# An antibody Fv against the toxin MazF, swap by swap

A tryptophan on a β-strand of the Lactobacillaceae toxin MazF marks this site, with hydrophobic side chains beside it and lysines and arginines around them. Nothing here is measured at the bench: the structures and binding outcomes are all computed.

The target: MVEKTLIIEQGKIYWIDAEPHAGREEGGHSPRSGNIRRPVLVISNNRYNVGGMALVFPITSIKKMSRYLLPLKLKKPLQIILTQILGYDMVARRAKPSGFSVTSEQLDYLKQIVVHSV

The starting Fv: VH: EVQLVESGGGLVKPGGSLRLSCAASGFTFSDYAMHWVRQTPEKRLEWVATIGLESSDTYFPDSVKGRFTISRDNAKNSLYLQMNSLRAEDTAVYYCARLYTGAPSILSVILDVWGQGTTVTVSS VL: DIVMTQTPLSLSVTPGQPASISCKSSQRLLFDDEDNFLNWYLQKPGQSPQLLIYYASERFSGVPDRFSGSGSGTDFTLKISRVEAEDVGVYYCMQGFSVPLTFGGGTKVEIK

In silico complex, binder last:
Amino acid sequence: MVEKTLIIEQGKIYWIDAEPHAGREEGGHSPRSGNIRRPVLVISNNRYNVGGMALVFPITSIKKMSRYLLPLKLKKPLQIILTQILGYDMVARRAKPSGFSVTSEQLDYLKQIVVHSV
Amino acid sequence: EVQLVESGGGLVKPGGSLRLSCAASGFTFSDYAMHWVRQTPEKRLEWVATIGLESSDTYFPDSVKGRFTISRDNAKNSLYLQMNSLRAEDTAVYYCARLYTGAPSILSVILDVWGQGTTVTVSS
Amino acid sequence: DIVMTQTPLSLSVTPGQPASISCKSSQRLLFDDEDNFLNWYLQKPGQSPQLLIYYASERFSGVPDRFSGSGSGTDFTLKISRVEAEDVGVYYCMQGFSVPLTFGGGTKVEIK
Repeated sequence: MVEKTLIIEQGKIYWIDAEPHAGREEGGHSPRSGNIRRPVLVISNNRYNVGGMALVFPITSIKKMSRYLLPLKLKKPLQIILTQILGYDMVARRAKPSGFSVTSEQLDYLKQIVVHSV
Repeated sequence: EVQLVESGGGLVKPGGSLRLSCAASGFTFSDYAMHWVRQTPEKRLEWVATIGLESSDTYFPDSVKGRFTISRDNAKNSLYLQMNSLRAEDTAVYYCARLYTGAPSILSVILDVWGQGTTVTVSS
Repeated sequence: DIVMTQTPLSLSVTPGQPASISCKSSQRLLFDDEDNFLNWYLQKPGQSPQLLIYYASERFSGVPDRFSGSGSGTDFTLKISRVEAEDVGVYYCMQGFSVPLTFGGGTKVEIK
């Protein structure tokens, strides 16, 4: 089977395979129905992403407000974890688009956070 | 009354182009992500395009990527599907559909309002 | 891509009797141990699809309570407790989890 080309785009939210914890690997997850999937926001630009690596912010369903969480304007609160920028191989983690993205305003804010953190 | 009305379908030869329109009324169009879904002659439903709140926020399956373009004009409450390099397998009834926002919000695509559909036939 | 498999392909049901439709996904549709991103649609003859159920079990506004959805993870069921003439049509499940968004092959329900 010819593998489809994955295109990773800045500002889009993707589902990726989560890394198992050591304790859970001994028998924690059932592979029968697929891996546990977690949502991440791609902050790296499209030129960076061409190779399949991306810098991402994880997204969580934690309800509490924090200066380290950026709420997505959705009915159920989803939050971007501003202190956990991560580099992932999106191909190896079988990234699939969720069909959702952040707004241009939110993306600009996130970019400023990255810039001012370095 | 929330309504979506598709138009622009017709008969076209393989390799041709067609532009579909979807007129929205009864809701604030600019607040909603919009989708195109087609139904083949075999009655299979296939998702073909998504556009988010901003025109650059688009998604396509591999079967139409590079051939179809989705756009919106919020001032005219209109959604468009430009279909190029049409193939026989693109023959279908094309529906526009609206993302449901009334459920708890958690990255799930739910389509609450569908248009009546417009028929596209691609044959030689 | 997430494959959605519906069974049976068709049902012929006596009015007032129950009906049950199965939908299986090739991947878990459960997010955060709470919500399954599985929808059910009905397409009545000559009409466009209409939303019946979202999150596997939540009835959409205006949908009669004789329709119920259940299941979690990869196995889902739509039940009609007492089939009426207006319930005739083709039922589709859909995963709203990831692109490409995919539908089951459909289940035709008829009155006999």

Numbering runs sequentially along each chain. Antibody residues carry VH or VL, and unprefixed ones belong to MazF. At the start, Trp15 is covered by VH Leu107, VL Phe31, VL Phe37 and VL Phe97. Each mutant is made from the best design so far and compared with it.

## VH Glu54→Tyr / VH Tyr59→Thr

The predicted outcome is a large loss of binding. In CDR-H2, VH Glu54 hydrogen-bonds to Ser104, while VH Tyr59 lies against Lys12, Pro97 and Gly99 and bonds to the Phe100 backbone. The mutant cannot be placed reliably on the toxin. Threonine is probably too short to replace that ring, though either swap could be responsible.

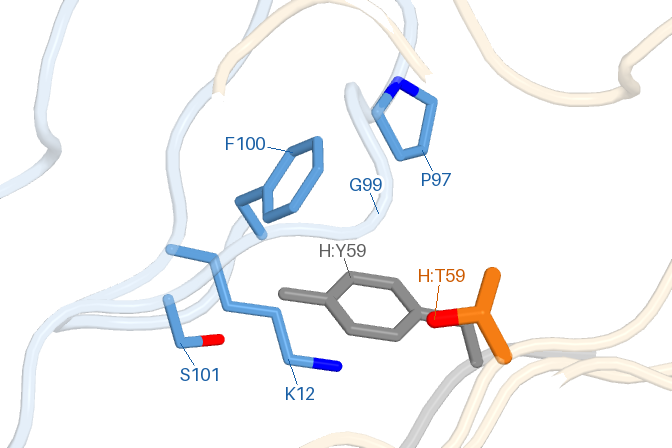
VH Tyr59→Thr beside Lys12, Pro97 and Phe100, with the old side chain gray, the new one orange and target residues blue. Throughout, dashed lines are the polar contacts of just the one model drawn; the text counts only contacts that most of the models share.

## VH Tyr100→Asn / VH Ser105→Gly

This mutant is predicted to bind far less tightly than the start. In CDR-H3, VH Tyr100 has no steady partner on the toxin and VH Ser105 only grazes Lys76 and Leu78, so contacts do not explain the loss. The loop's shape may suffer, but there is no dependable model of the complex to check.

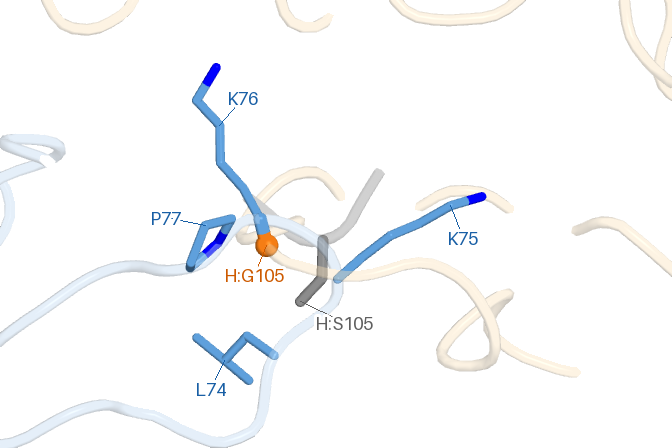
VH Ser105→Gly beside the target stretch from Leu74 to Pro77.

## VH Glu54→Thr / VH Ser108→Met

When these swaps are introduced, the modelled complex is much weaker, and its geometry is uncertain. Threonine probably cannot reach Ser104 as the glutamate does. Methionine also adds bulk where a small CDR-H3 serine skims Phe100, and the two effects cannot be separated.

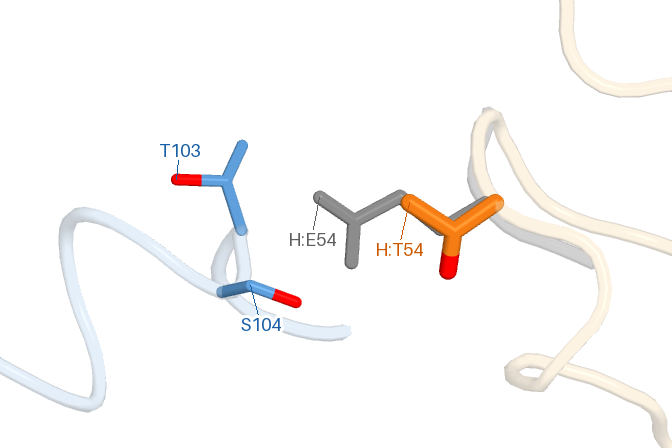
VH Glu54→Thr near Thr103 and Ser104, with the mutant laid onto the earlier pose.

## VH Thr58→Val / VL Phe97→Tyr

For this mutant, association is predicted to be strongly disfavored relative to the start. VH Thr58 bonds to Lys12 through its backbone, which valine could also do. VL Phe97, in CDR-L3, rests on Trp15 and Arg37, where an added hydroxyl might be hard to accommodate. With no trustworthy pose, that remains a guess.

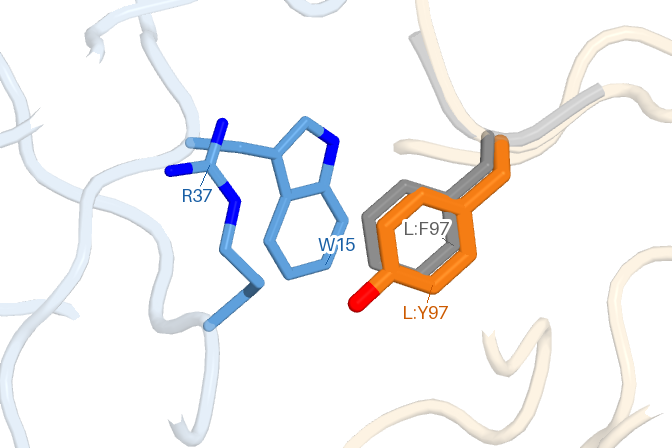
VL Phe97→Tyr beside Trp15 and Arg37.

## VH Pro104→Gln / VL Phe97→Asn

Here binding is expected to deteriorate sharply, and no clear binding mode emerges. A small polar amide seems a poor substitute for the ring against Trp15 and Arg37. VH Pro104 only brushes Lys76, but replacing it could also alter CDR-H3.

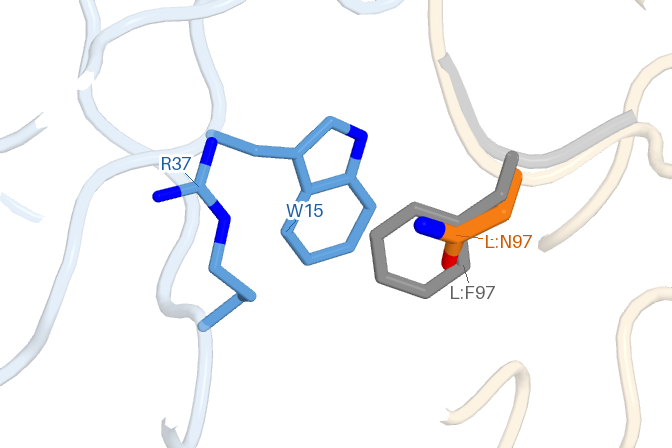
VL Phe97→Asn beside Trp15 and Arg37, with the mutant laid onto the earlier pose.

## VH Ala103→Gly / VH Ser105→Gly

With both glycines in place, predicted binding is far weaker than at the start. VH Ala103 has no lasting contact to lose, and VH Ser105 only its light touch on Lys76 and Leu78. The mutant's placement is unresolved, but glycine frees the backbone, and a looser CDR-H3 may cost more to order on binding.

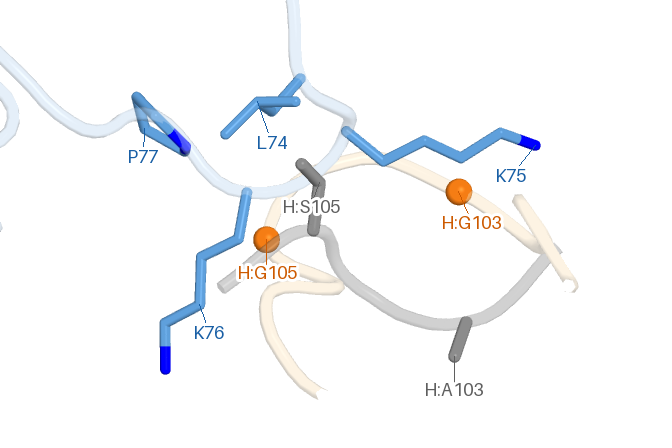
VH Ala103→Gly / VH Ser105→Gly near Leu74 to Pro77, superposed on the earlier pose.

## VH Ile106→Gly / VL Ser98→Glu

The computed outcome is a gain in binding. VL Ser98 hardly reaches Trp15, Lys96 and Pro97, whereas glutamate forms a salt bridge with Arg37 and lies along Lys96. Meanwhile VH Gly106 gives up the isoleucine's packing against Lys76. An acid between two basic residues is the likelier source of the gain, although it is not tested alone. Both swaps are carried forward.

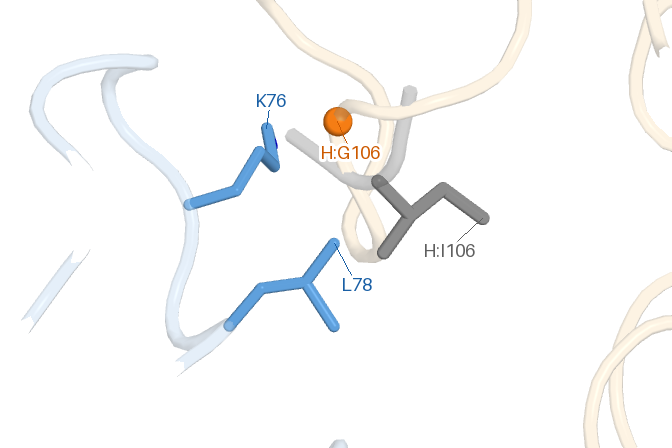
VH Ile106→Gly beside Lys76 and Leu78.

## VH Ser108→Asp / VL Val99→Thr

This mutant is predicted to bind about as tightly as the best design so far. The aspartate trades a glancing contact with Phe100 for a salt bridge to Lys76. The threonine keeps valine's packing and backbone bond with Pro97 and adds a hydrogen bond there. The new bonds may only repay the cost of stripping water from these polar groups. Neither swap is kept.

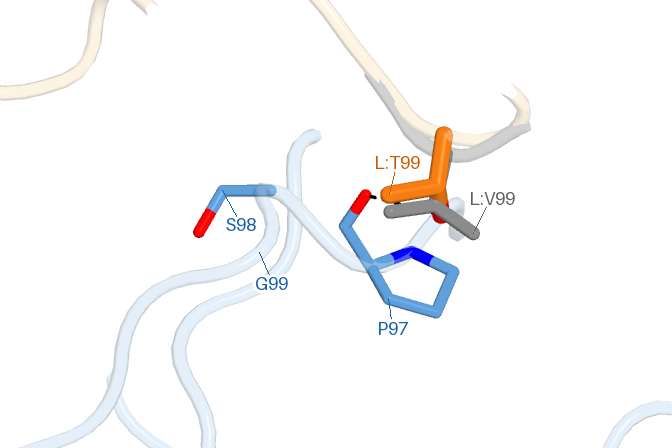
VL Val99→Thr beside Pro97, Ser98 and Gly99.

## VH Ser105→Met / VH Ser108→Thr

When this pair is introduced, predicted affinity is essentially no different. Like the serines they replace, methionine merely grazes Lys76 and threonine Phe100, so the extra bulk finds little to grip. Elsewhere, VH Asp62 loses its packing against Lys4. The pair is set aside.

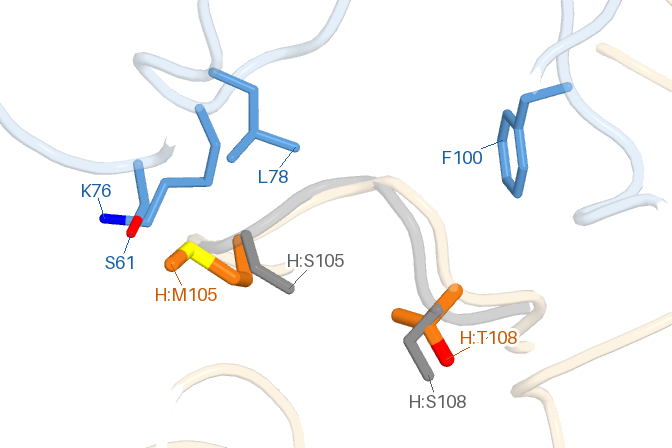
VH Ser105→Met / VH Ser108→Thr with Ser61, Lys76, Leu78 and Phe100.

## VL Gln27→Asp / VL Leu101→His

For this mutant, computed association is favored over the best design so far. In CDR-L1, VL Gln27 only skirts Arg37 and Arg94, but aspartate makes a salt bridge to Arg94. VL His101 edges up to Ser98 and Gly99, where leucine has no steady contact. VH Tyr59 also gains a hydrogen bond to Ser101, while VH Asp62 loses its packing against Lys4. Charge pairing plausibly helps, but the swaps come together, and both are kept.

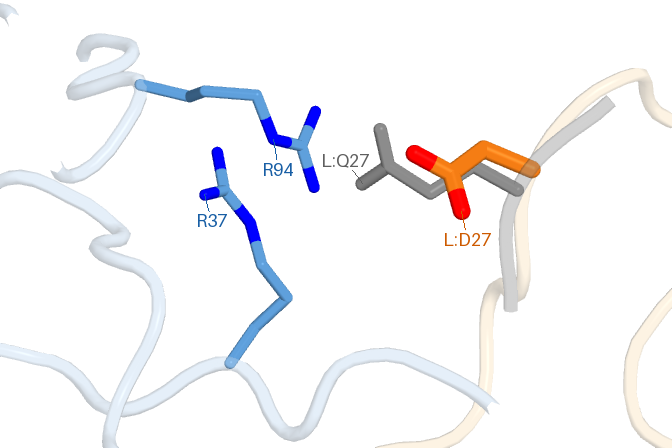
VL Gln27→Asp beside Arg37 and Arg94.

## VH Tyr100→Arg / VH Leu107→Gln

Binding is expected to deteriorate severely, with no credible pose remaining. VH Leu107 sits among Ile13, Trp15, Pro39, Leu78 and Phe100, a hydrophobic patch that should suit an amide poorly. Arginine also puts a positive charge where the tyrosine now brushes Lys76, which may add to the damage.

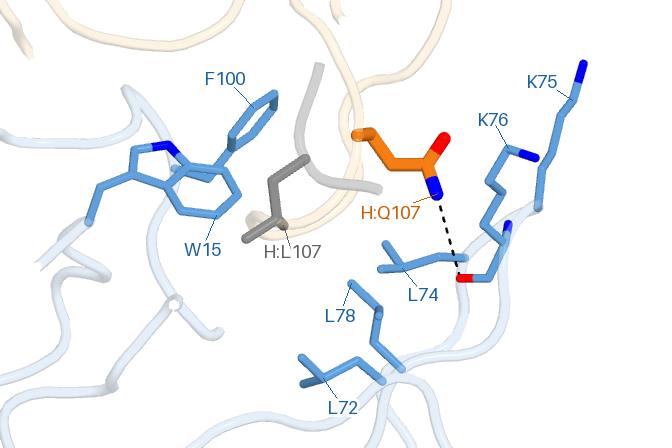
VH Leu107→Gln among Trp15, Leu74, Leu78 and Phe100.

## VH Tyr59→Asn / VL Glu98→Arg

With these in place, predicted binding is much weaker than for the best design so far. Asparagine is unlikely to span the tyrosine's footprint across Lys12, Pro97 and Gly99 to Ser101. Arginine reverses the charge facing Arg37 and Lys96. Either could suffice, and the model is too uncertain to say which.

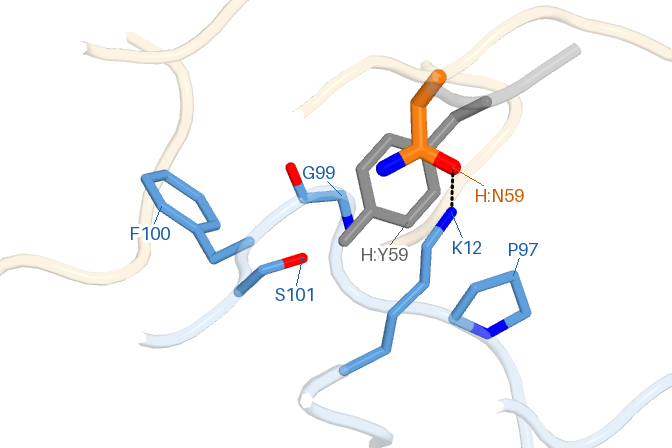
VH Tyr59→Asn beside Lys12, Pro97, Phe100 and Ser101.

## VH Gly106→Trp / VL Tyr55→Gln

The predicted outcome is no real change in binding. Tryptophan spreads over Leu74, Lys76 and Leu78, a surface glycine scarcely meets, while neither residue at VL 55 in CDR-L2 engages the toxin. Lys76 gains a backbone bond with VH Pro104 and salt bridges with VL Glu34 and VL Asp35, and VL Asp1 loses its bridge to Lys4. The contacts do not explain why so much added interface brings no benefit. Neither swap is retained.

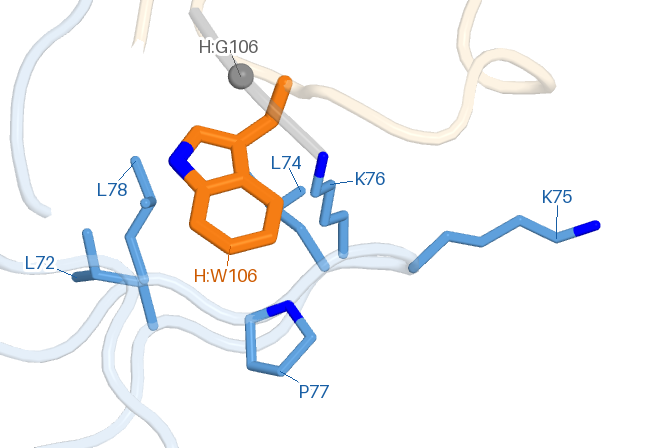
VH Gly106→Trp beside Leu74, Lys76 and Leu78, with the old binder laid onto the new pose.

## VH Pro104→Lys / VL Leu30→Ile

This mutant is predicted to bind more tightly than the best design so far. The proline just reaches Pro77, the lysine only skims Lys75 and Lys76, and VL 30 has no steady contact before or after. The change lies in the neighbouring backbone: VH Thr101 now hydrogen-bonds to Lys75, and VH Ser105 pairs with the main chain of Lys75 and Lys76. Losing proline may let CDR-H3 settle against this loop, though VL Ile30 could contribute. On that reading, the earlier loss with VH Gln104 owes more to its partner swap. Both swaps are carried forward.

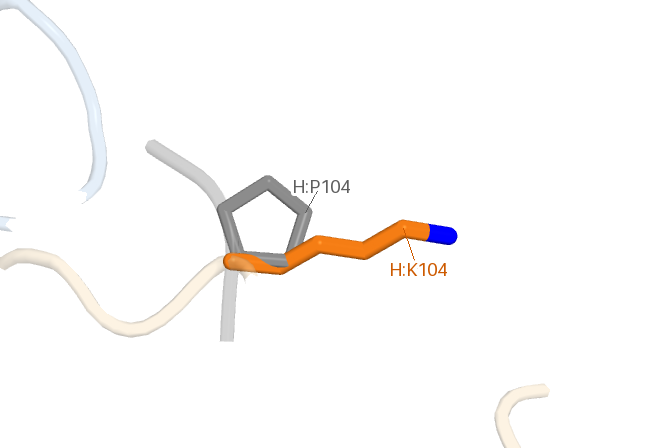
VH Pro104→Lys, with no target residue close enough to be drawn.

## VH Thr101→Ala / VL Val99→Ile

Here binding is expected to persist largely unchanged. Isoleucine keeps the Pro97 contacts and extends to Gly99. Alanine loses the backbone bond to Lys75, although VH Ser105 gains another bond to that residue. VL Tyr55 comes to rest on Lys76, while the salt bridges from VL Asp1 to Lys96 and VL Glu34 to Lys76 disappear. Gains and losses seem to cancel, and the swaps are not kept.

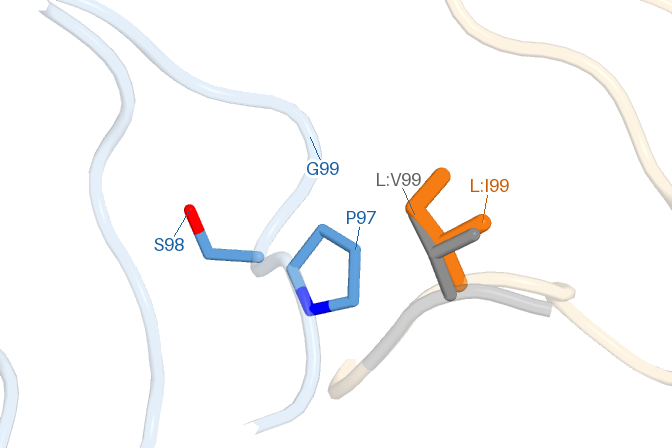
VL Val99→Ile beside Pro97, Ser98 and Gly99.

## The resulting Fv and what MazF asks of a binder

The best design overall: VH: EVQLVESGGGLVKPGGSLRLSCAASGFTFSDYAMHWVRQTPEKRLEWVATIGLESSDTYFPDSVKGRFTISRDNAKNSLYLQMNSLRAEDTAVYYCARLYTGAKSGLSVILDVWGQGTTVTVSS VL: DIVMTQTPLSLSVTPGQPASISCKSSDRLIFDDEDNFLNWYLQKPGQSPQLLIYYASERFSGVPDRFSGSGSGTDFTLKISRVEAEDVGVYYCMQGFEVPHTFGGGTKVEIK

It carries VH Pro104→Lys / VH Ile106→Gly and VL Gln27→Asp / VL Leu30→Ile / VL Ser98→Glu / VL Leu101→His. It is predicted to bind far better than the start, through a confidently modelled interface.

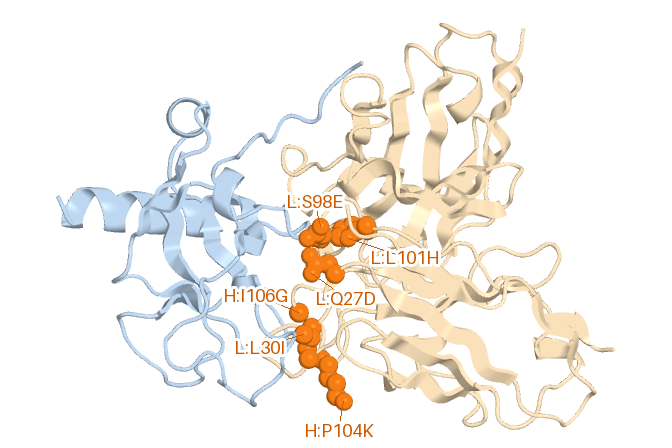
The whole final complex, with MazF pale blue, the Fv pale orange and side chains that differ from the start as orange spheres.

The predictions favor a hydrophobic centre, with VH Leu107 between Trp15 and Phe100 and phenylalanines at VL 31, 37 and 97 around Trp15. Beside it, they favor VH Tyr59 for packing and hydrogen bonds, and VH Glu54 reaching Ser104. Acids suit the basic rim, notably VL Glu98 at Arg37 and VL Asp27 at Arg94, and the CDR-H3 backbone appears well placed along Lys75 and Lys76. VH 106, VH 108 and VL 99 accept several side chains, though extra contacts there bring no clear predicted gain.

Because every mutant pairs two swaps, blame for any single one is an inference. With that caution, the predictions argue against polar residues in the hydrophobic centre, replacing VH Glu54, shortening VH Tyr59 or putting a positive charge at VL 98. They also disfavor replacing VH Tyr100 or putting glycine at VH 105, even though neither position makes much contact with the toxin.